Student: A phenylalanine on one of the target's strands lies against two helices of a 71-residue minibinder. The target is a Paenibacillus protein annotated as a transcriptional regulatory protein, C-terminal domain protein.

The target sequence is MIQTSMMRREEPGDYLIIKLGEEVWFYESGYFIVRGAQRSFLTITEARLFHLFLQRPNERIFIEELIEHLERFSPCAFTEQNVYVHINRIRKKIEENPKQPRLLLNTRPGYLLSIEERGG

The starting binder is QNFNPFIKFTPEEERKFEGFSPLAKEIFKEASKKKTRSAIANALEKLAEKYASKLTDEEMHVLGRIIHRLQ

Predicted starting complex, target first:
């Protein structure tokens, strides 16, 4: 899988910035999303989930893998409902319409981050 | 800048902070009145998001890094 090399990255100065879509950017080293004029932070849990999606863009990630990933950072058990809540919170920050996502998609039994590769 | 012992800047972030707007500096000052790491992080996050349209990318970047270090 060519995960990180397939994401568009821009590093103006010291920032690690990833383009997610038209007018949607993730400032990875600052943990915030820019969508048009809006800017919002990802929580630590949201950032941990989103990091996995960014490592495997355009690839279905099964919900069991998302749970396992979160449990590496916490002794607490996570449920599918916990993941669902965090996915929806991320959607509210990155999607133009969270009810009709175009970036962070359902791909039962999991999710997929659909981002455009370098335009070539 | 010794706002609160839980707020720790790297040397690079400290240099950047010197050039921050009065708004950004006030956000750190107000959040520093809280007593716990969790309360400080929450205050920084809420204030930064409330005023996000008036903060620079550099200010947001440093805020985000501090918020996550506190958590």
């Amino acid at each position: 899988m060519i995960q990180t090399s397939m994401m568009r990255r821009e590093e103006p100065g010291d920032y690690l910035i990833i383009k997610l879509g038209e007018e949607v950017w993730f400032y990875e080293s600052g943990y915030f999303i820019v969508r048009g004029a809006q800017r919002s932070f990802l929580t630590i849990t949201e950032a941990r989930l989103f990091h996995l999606f960014l490592q495997r863009p355009n690839e279905r990630i099964f919900i069991e893998e998302l749970i396992e990933h979160l449990e590496r950072f916490s002794p607490c058990a996570f449920t599918e409902q916990n993941v669902y809540v965090h996915i929806n919170r991320i959607r509210k920050k990155i999607e133009e319409n969270p009810k009709q996502p175009r970036l962070l998609l359902n791909t039962r039994p999991g999710y997929l981050l659909s981002i455009e590769e370098r335009g070539g | 800048q010794n706002f609160n012992p839980f707020i720790k800047f790297t040397p690079e972030e400290e240099r950047k902070f010197e050039g921050f707007s009065p708004l950004a500096k006030e956000i750190f000052k107000e959040a520093s009145k809280k007593k716990t790491r969790s309360a400080i992080a929450n205050a920084l996050e809420k204030l930064a998001e409330k005023y996000a349209s008036k903060l620079t990318d550099e200010e947001m970047h440093v805020l985000g890094r501090i918020i996550h270090r506190l958590q």

Tutor: That phenylalanine is the target's F41. Every structure and outcome here is computed, so statements about binding are predictions from a modeled interface. Each mutation is made in the binder and compared with the reference, the best design so far.

Student: Binder A48, in helix 3, rests against target F41. Judge A48R: does predicted binding drop?

Tutor: Yes, steeply. The mutant cannot be placed on the target with confidence. A long, charged side chain probably has no room where a methyl group meets the ring.

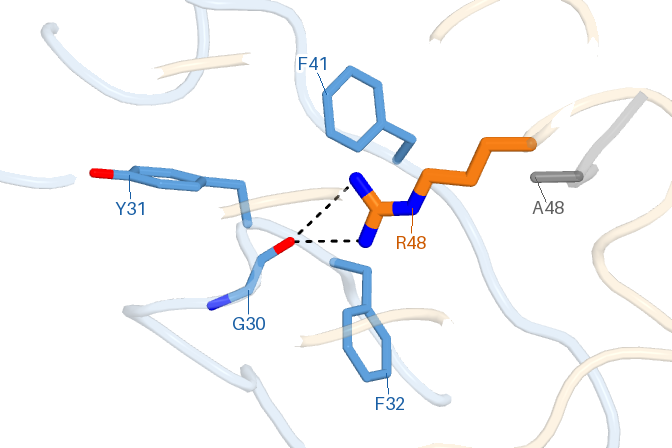
A48R near target G30, Y31, F32 and F41, with the old side chain gray, the new one orange and target residues blue. Dashes in these pictures mark polar contacts in a single prediction; the discussion ignores those that don't recur across predictions.

Student: Loop residue A52 hydrogen-bonds through its backbone to target R39. How does A52K change predicted binding?

Tutor: It erodes it badly. The lysine only grazes R39, binder E49 loses its hold on target F41, and D57 stops leaning on target Y27. A positive charge beside arginine, or simply the added bulk, may displace the loop.

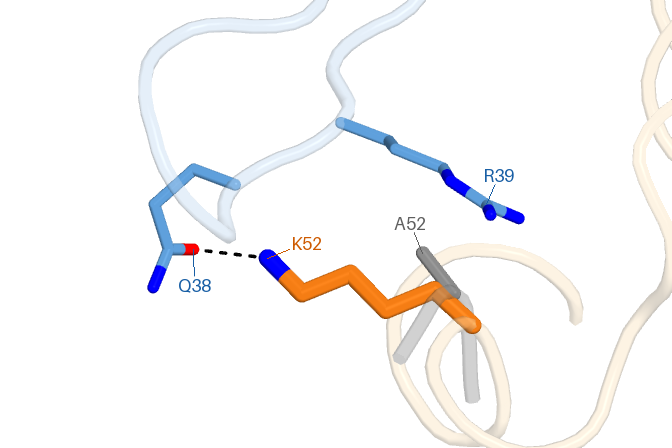
A52K beside target Q38 and R39.

Student: L55, in the same loop, also makes a backbone hydrogen bond to target R39. Would L55D leave binding unaffected?

Tutor: No, predicted binding falls sharply, and no reliable pose emerges. Aspartate might seem a natural partner for arginine, but the leucine side chain may be needed to hold the loop in shape.

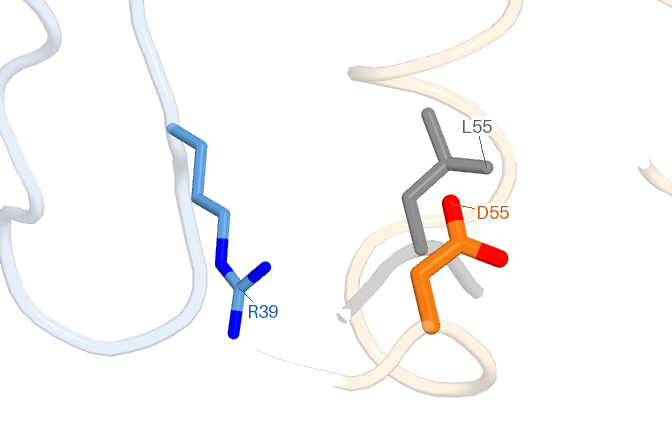
L55D with target R39.

Student: D57, in helix 4, forms a salt bridge with target R39 and both touches and hydrogen-bonds to target Y27. Where does D57V land relative to the reference?

Tutor: On par in the predictions, so D57 stays. Valine gives up the polar bonds but lies against target Y15 and Y27, and new contacts appear elsewhere. These gains may offset the losses.

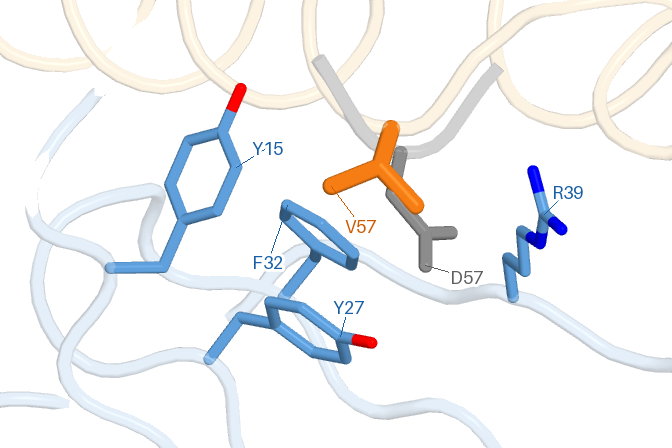
D57V among target Y15, Y27, F32 and R39.

Student: G64, in helix 4, just brushes target G30, Y31 and F41. Does binding survive G64L intact?

Tutor: No, it is predicted to weaken greatly, with no dependable docking. Glycine probably lets the helix approach the target more closely than leucine allows.

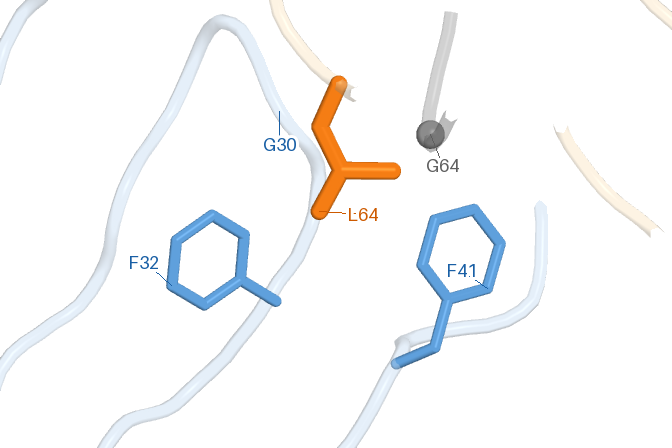
G64L near target G30, F32 and F41.

Student: Back to A48, against target F41. With A48L, does predicted binding drop?

Tutor: Yes, heavily. Leucine still meets F41 and binder E45 gains contacts, but E49 loses its hydrogen bond to the F41 backbone, and A52 and L55 lose theirs to target R39. The larger group seems to shift the binder.

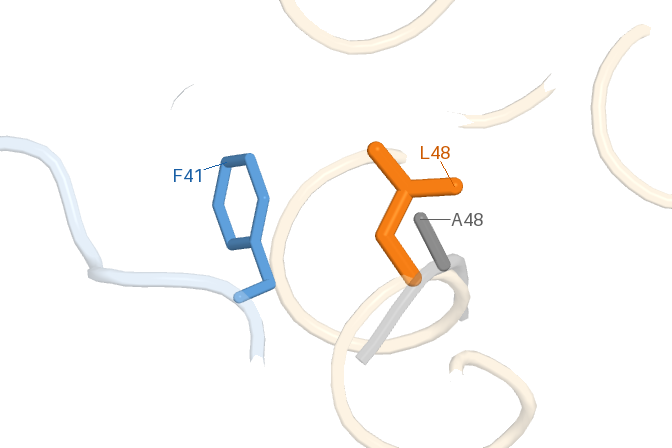
A48L beside target F41, with the old binder overlaid on the new pose.

Student: The backbone of E58, in helix 4, hydrogen-bonds to target Y15. What does E58P do?

Tutor: It leaves predicted binding as is, and the reference stands. Proline hardly contacts Y15, so that bond appears dispensable. Its ring is often tolerated near the start of a helix.

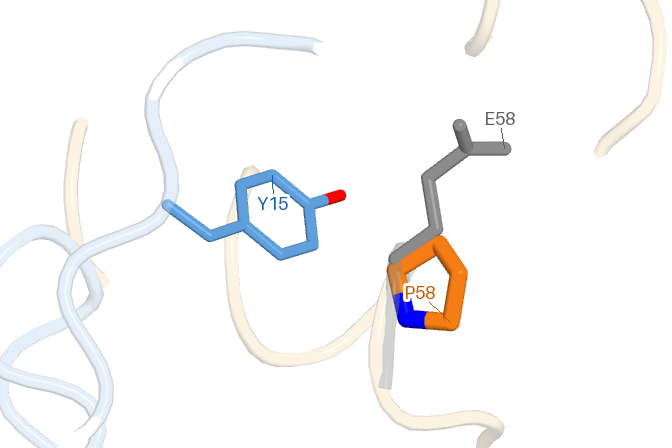
E58P next to target Y15.

Student: Would A48I, again replacing the methyl group on target F41, leave binding unaffected?

Tutor: No, a large drop is predicted. Isoleucine touches F41, but E49 comes away from it and A52 loses its bond to target R39. With arginine and leucine also faring poorly, size looks like the shared problem.

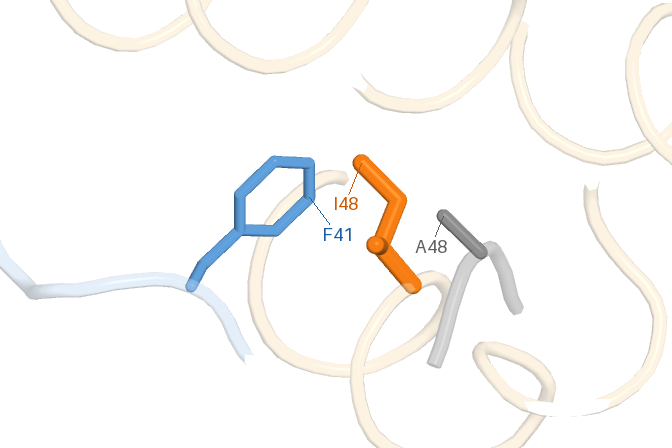
A48I against target F41.

Student: H61, in helix 4, contacts target Y15, S29 and G30, and hydrogen-bonds to S29, including its backbone. Where does H61I land?

Tutor: Above the reference in predicted binding, so it becomes the new reference. Isoleucine keeps those neighbors and adds target F32. Binder A52 settles against target R39 and Q71 bonds to the backbone of target I44, while E58 loses its bond to Y15. A nonpolar fit among the aromatic rings seems worth more than the histidine's hydrogen bonds.

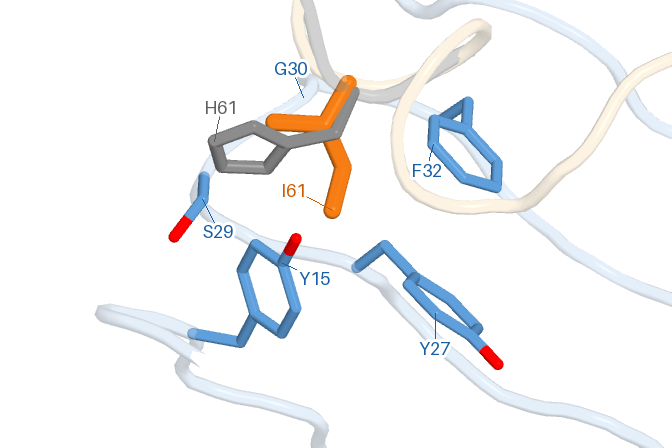
H61I among target Y15, Y27, S29, G30 and F32.

Student: E49, in helix 3, lies against target F41 and hydrogen-bonds to its backbone. Does binding survive E49D intact?

Tutor: No, it weakens in the model. Aspartate scarcely reaches target S40 and F41, and Q71 loses its bond to target I44. The charge is unchanged, so the shorter side chain is the likely cause.

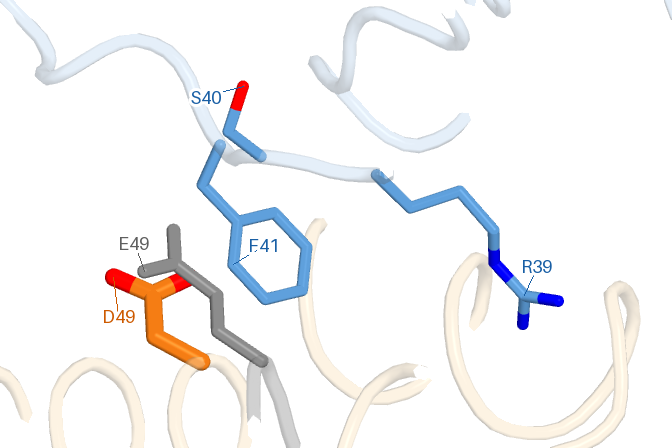
E49D alongside target R39, S40 and F41.

Student: I61 now sits against target Y15, S29, G30 and F32. Judge I61F: does predicted binding drop?

Tutor: Yes, by a lot. Phenylalanine picks up target Y27 but misses F32, and the contacts gained by A52 and Q71 disappear. Being hydrophobic is apparently not enough, and the broad ring may fit poorly.

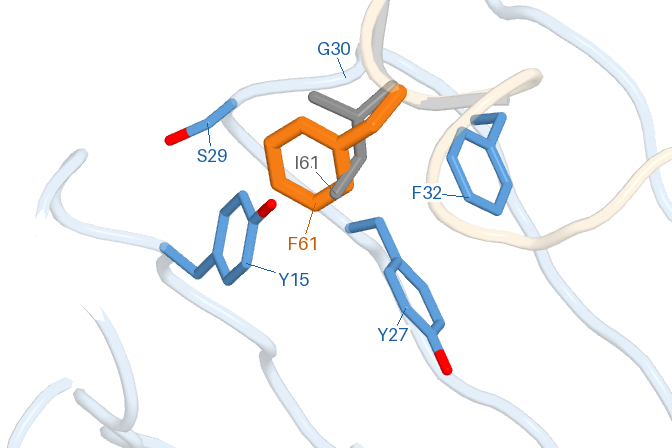
I61F among target Y15, Y27, S29, G30 and F32.

Student: And how does I61K, in that same patch, change predicted binding?

Tutor: It erodes it severely. Lysine touches target Y27, G30 and F32 but leaves Y15 and S29, and Q71 loses its bond. A flexible, charged chain probably suits this aromatic hollow less well than compact isoleucine.

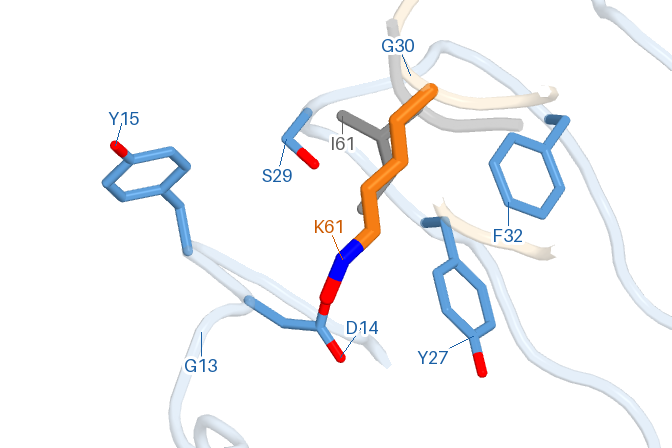
I61K with target G13, D14, Y15, Y27, S29, G30 and F32.

Student: Would E49Y, replacing the glutamate that bonds to the backbone of target F41, leave binding unaffected?

Tutor: Yes, essentially, by prediction, and E49 stays. Tyrosine keeps that hydrogen bond and lies along target S40 and F41, though A52 loses its contact with target R39. Taken with aspartate, this suggests that reach matters more here than charge.

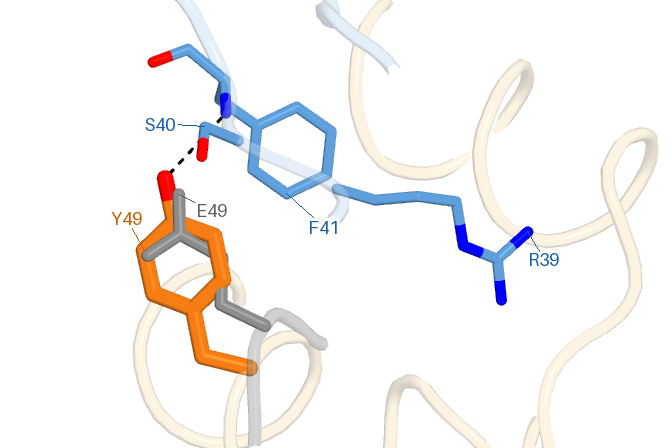
E49Y alongside target R39, S40 and F41.

Student: In the reference, E58 only skims target Y15. Where does E58A land?

Tutor: Level in predicted binding, so it is not kept. Alanine skims Y15 too, while E45 and E49 gain contact with target F41 and S40, respectively. As with proline, the glutamate side chain seems to matter little.

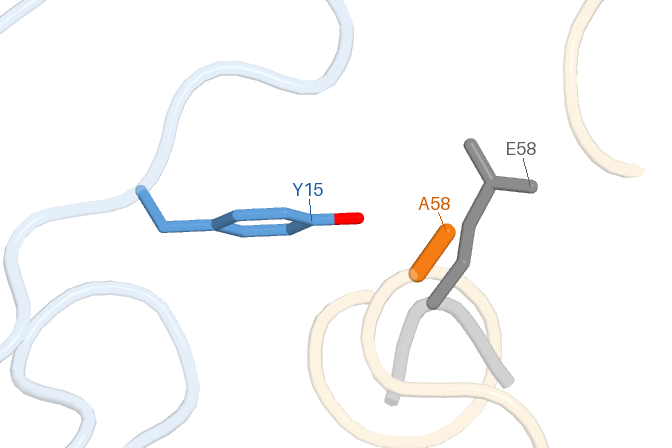
E58A next to target Y15.

Student: G64 makes only faint contact with target G30, Y31 and F41. Does binding survive G64S intact?

Tutor: No, the predicted loss is large. Serine presses against G30 and F41 and even hydrogen-bonds to the G30 backbone, but I61 loses target S29 and Q71 loses its bond to target I44. Even a small side chain may wedge the helix away.

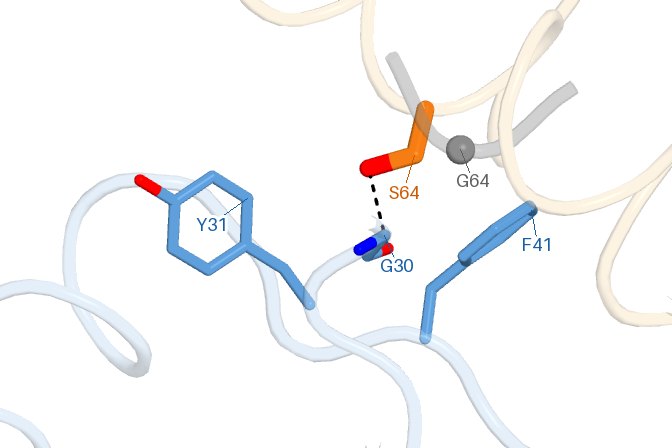
G64S near target G30, Y31 and F41.

Student: I67, in helix 4, leans on target F41. With I67V, does predicted binding drop?

Tutor: Yes, substantially. Valine makes no lasting contact with the target, and gains at E45 and E49 do not compensate. The extra carbon of isoleucine is probably what reaches the ring.

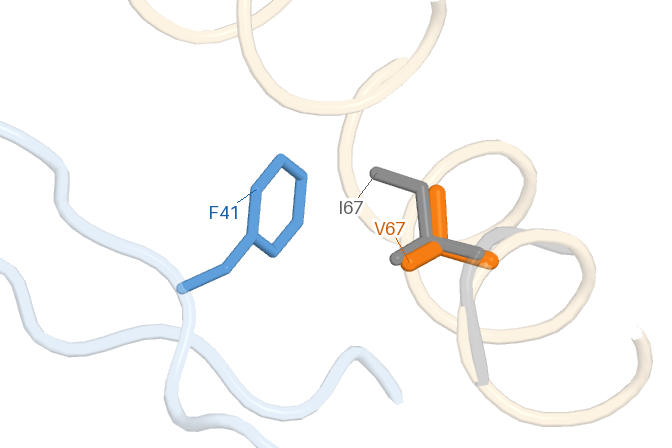
I67V beside target F41.

Student: E45, in helix 3, is only in glancing contact with target F41. How does E45M change predicted binding?

Tutor: It boosts it, and this mutant becomes the reference, with H61I retained. Methionine lies against F41, and E49 adds contact with target S40. A flexible, nonpolar chain plausibly covers the ring better than a carboxylate does.

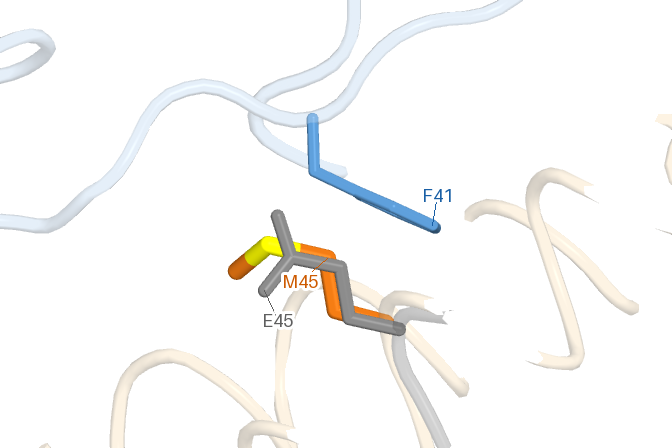
E45M beside target F41.

Student: R65, in helix 4, touches target S29 and hydrogen-bonds to its backbone. Would R65M leave binding unaffected?

Tutor: Yes, the prediction is about the same, and R65 stays. Methionine keeps the contact without the hydrogen bond, which suggests that the bond adds little.

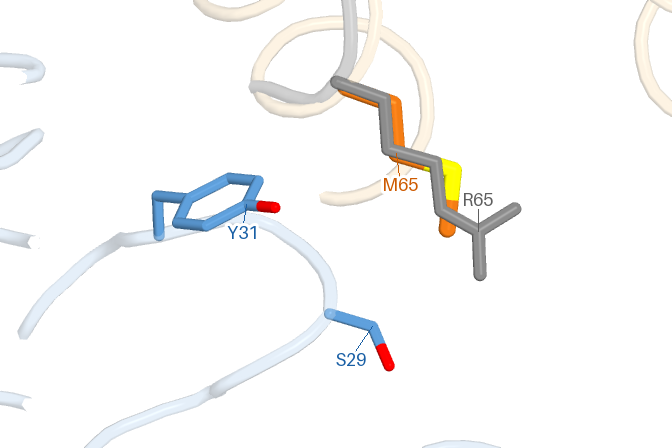
R65M near target S29 and Y31.

Student: Which design is best overall?

Tutor: E45M/H61I, which is predicted to bind far better than the start and has a confidently modeled interface.

Its sequence is QNFNPFIKFTPEEERKFEGFSPLAKEIFKEASKKKTRSAIANALMKLAEKYASKLTDEEMIVLGRIIHRLQ

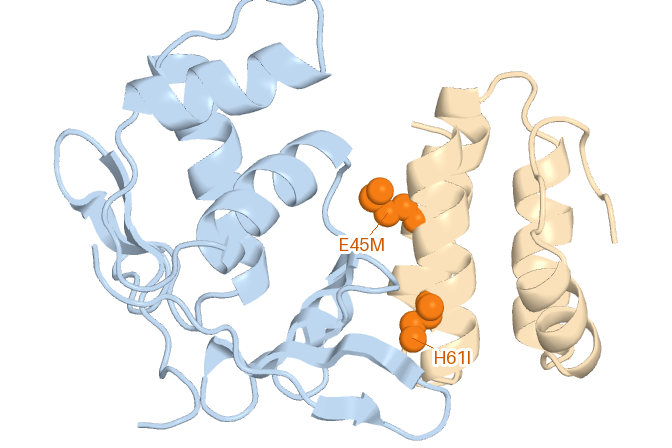
The final complex, with the target pale blue, the binder pale orange and the side chains that differ from the start as orange spheres.

Student: What does this target want from a binder?

Tutor: The predictions favor a close, largely nonpolar collar around target F41, formed by binder M45, A48, E49, M60 and I67. That means methionine at 45, a small side chain at 48, the full length of isoleucine at 67, and a residue at 49 long enough to bond to the F41 backbone, such as glutamate or tyrosine.

They also favor compact, nonpolar isoleucine at 61, against target Y15, S29, G30 and F32, and glycine at 64. Binder H68 and Q71 add hydrogen bonds to the backbones of target L42 and I44, though neither was mutated. Positions 57, 58 and 65 tolerate the replacements tried.

The predictions argue against bulk at 48, even serine at 64, shorter side chains at 49 and 67, phenylalanine or lysine at 61, and lysine at 52 or aspartate at 55 in the loop beside target R39.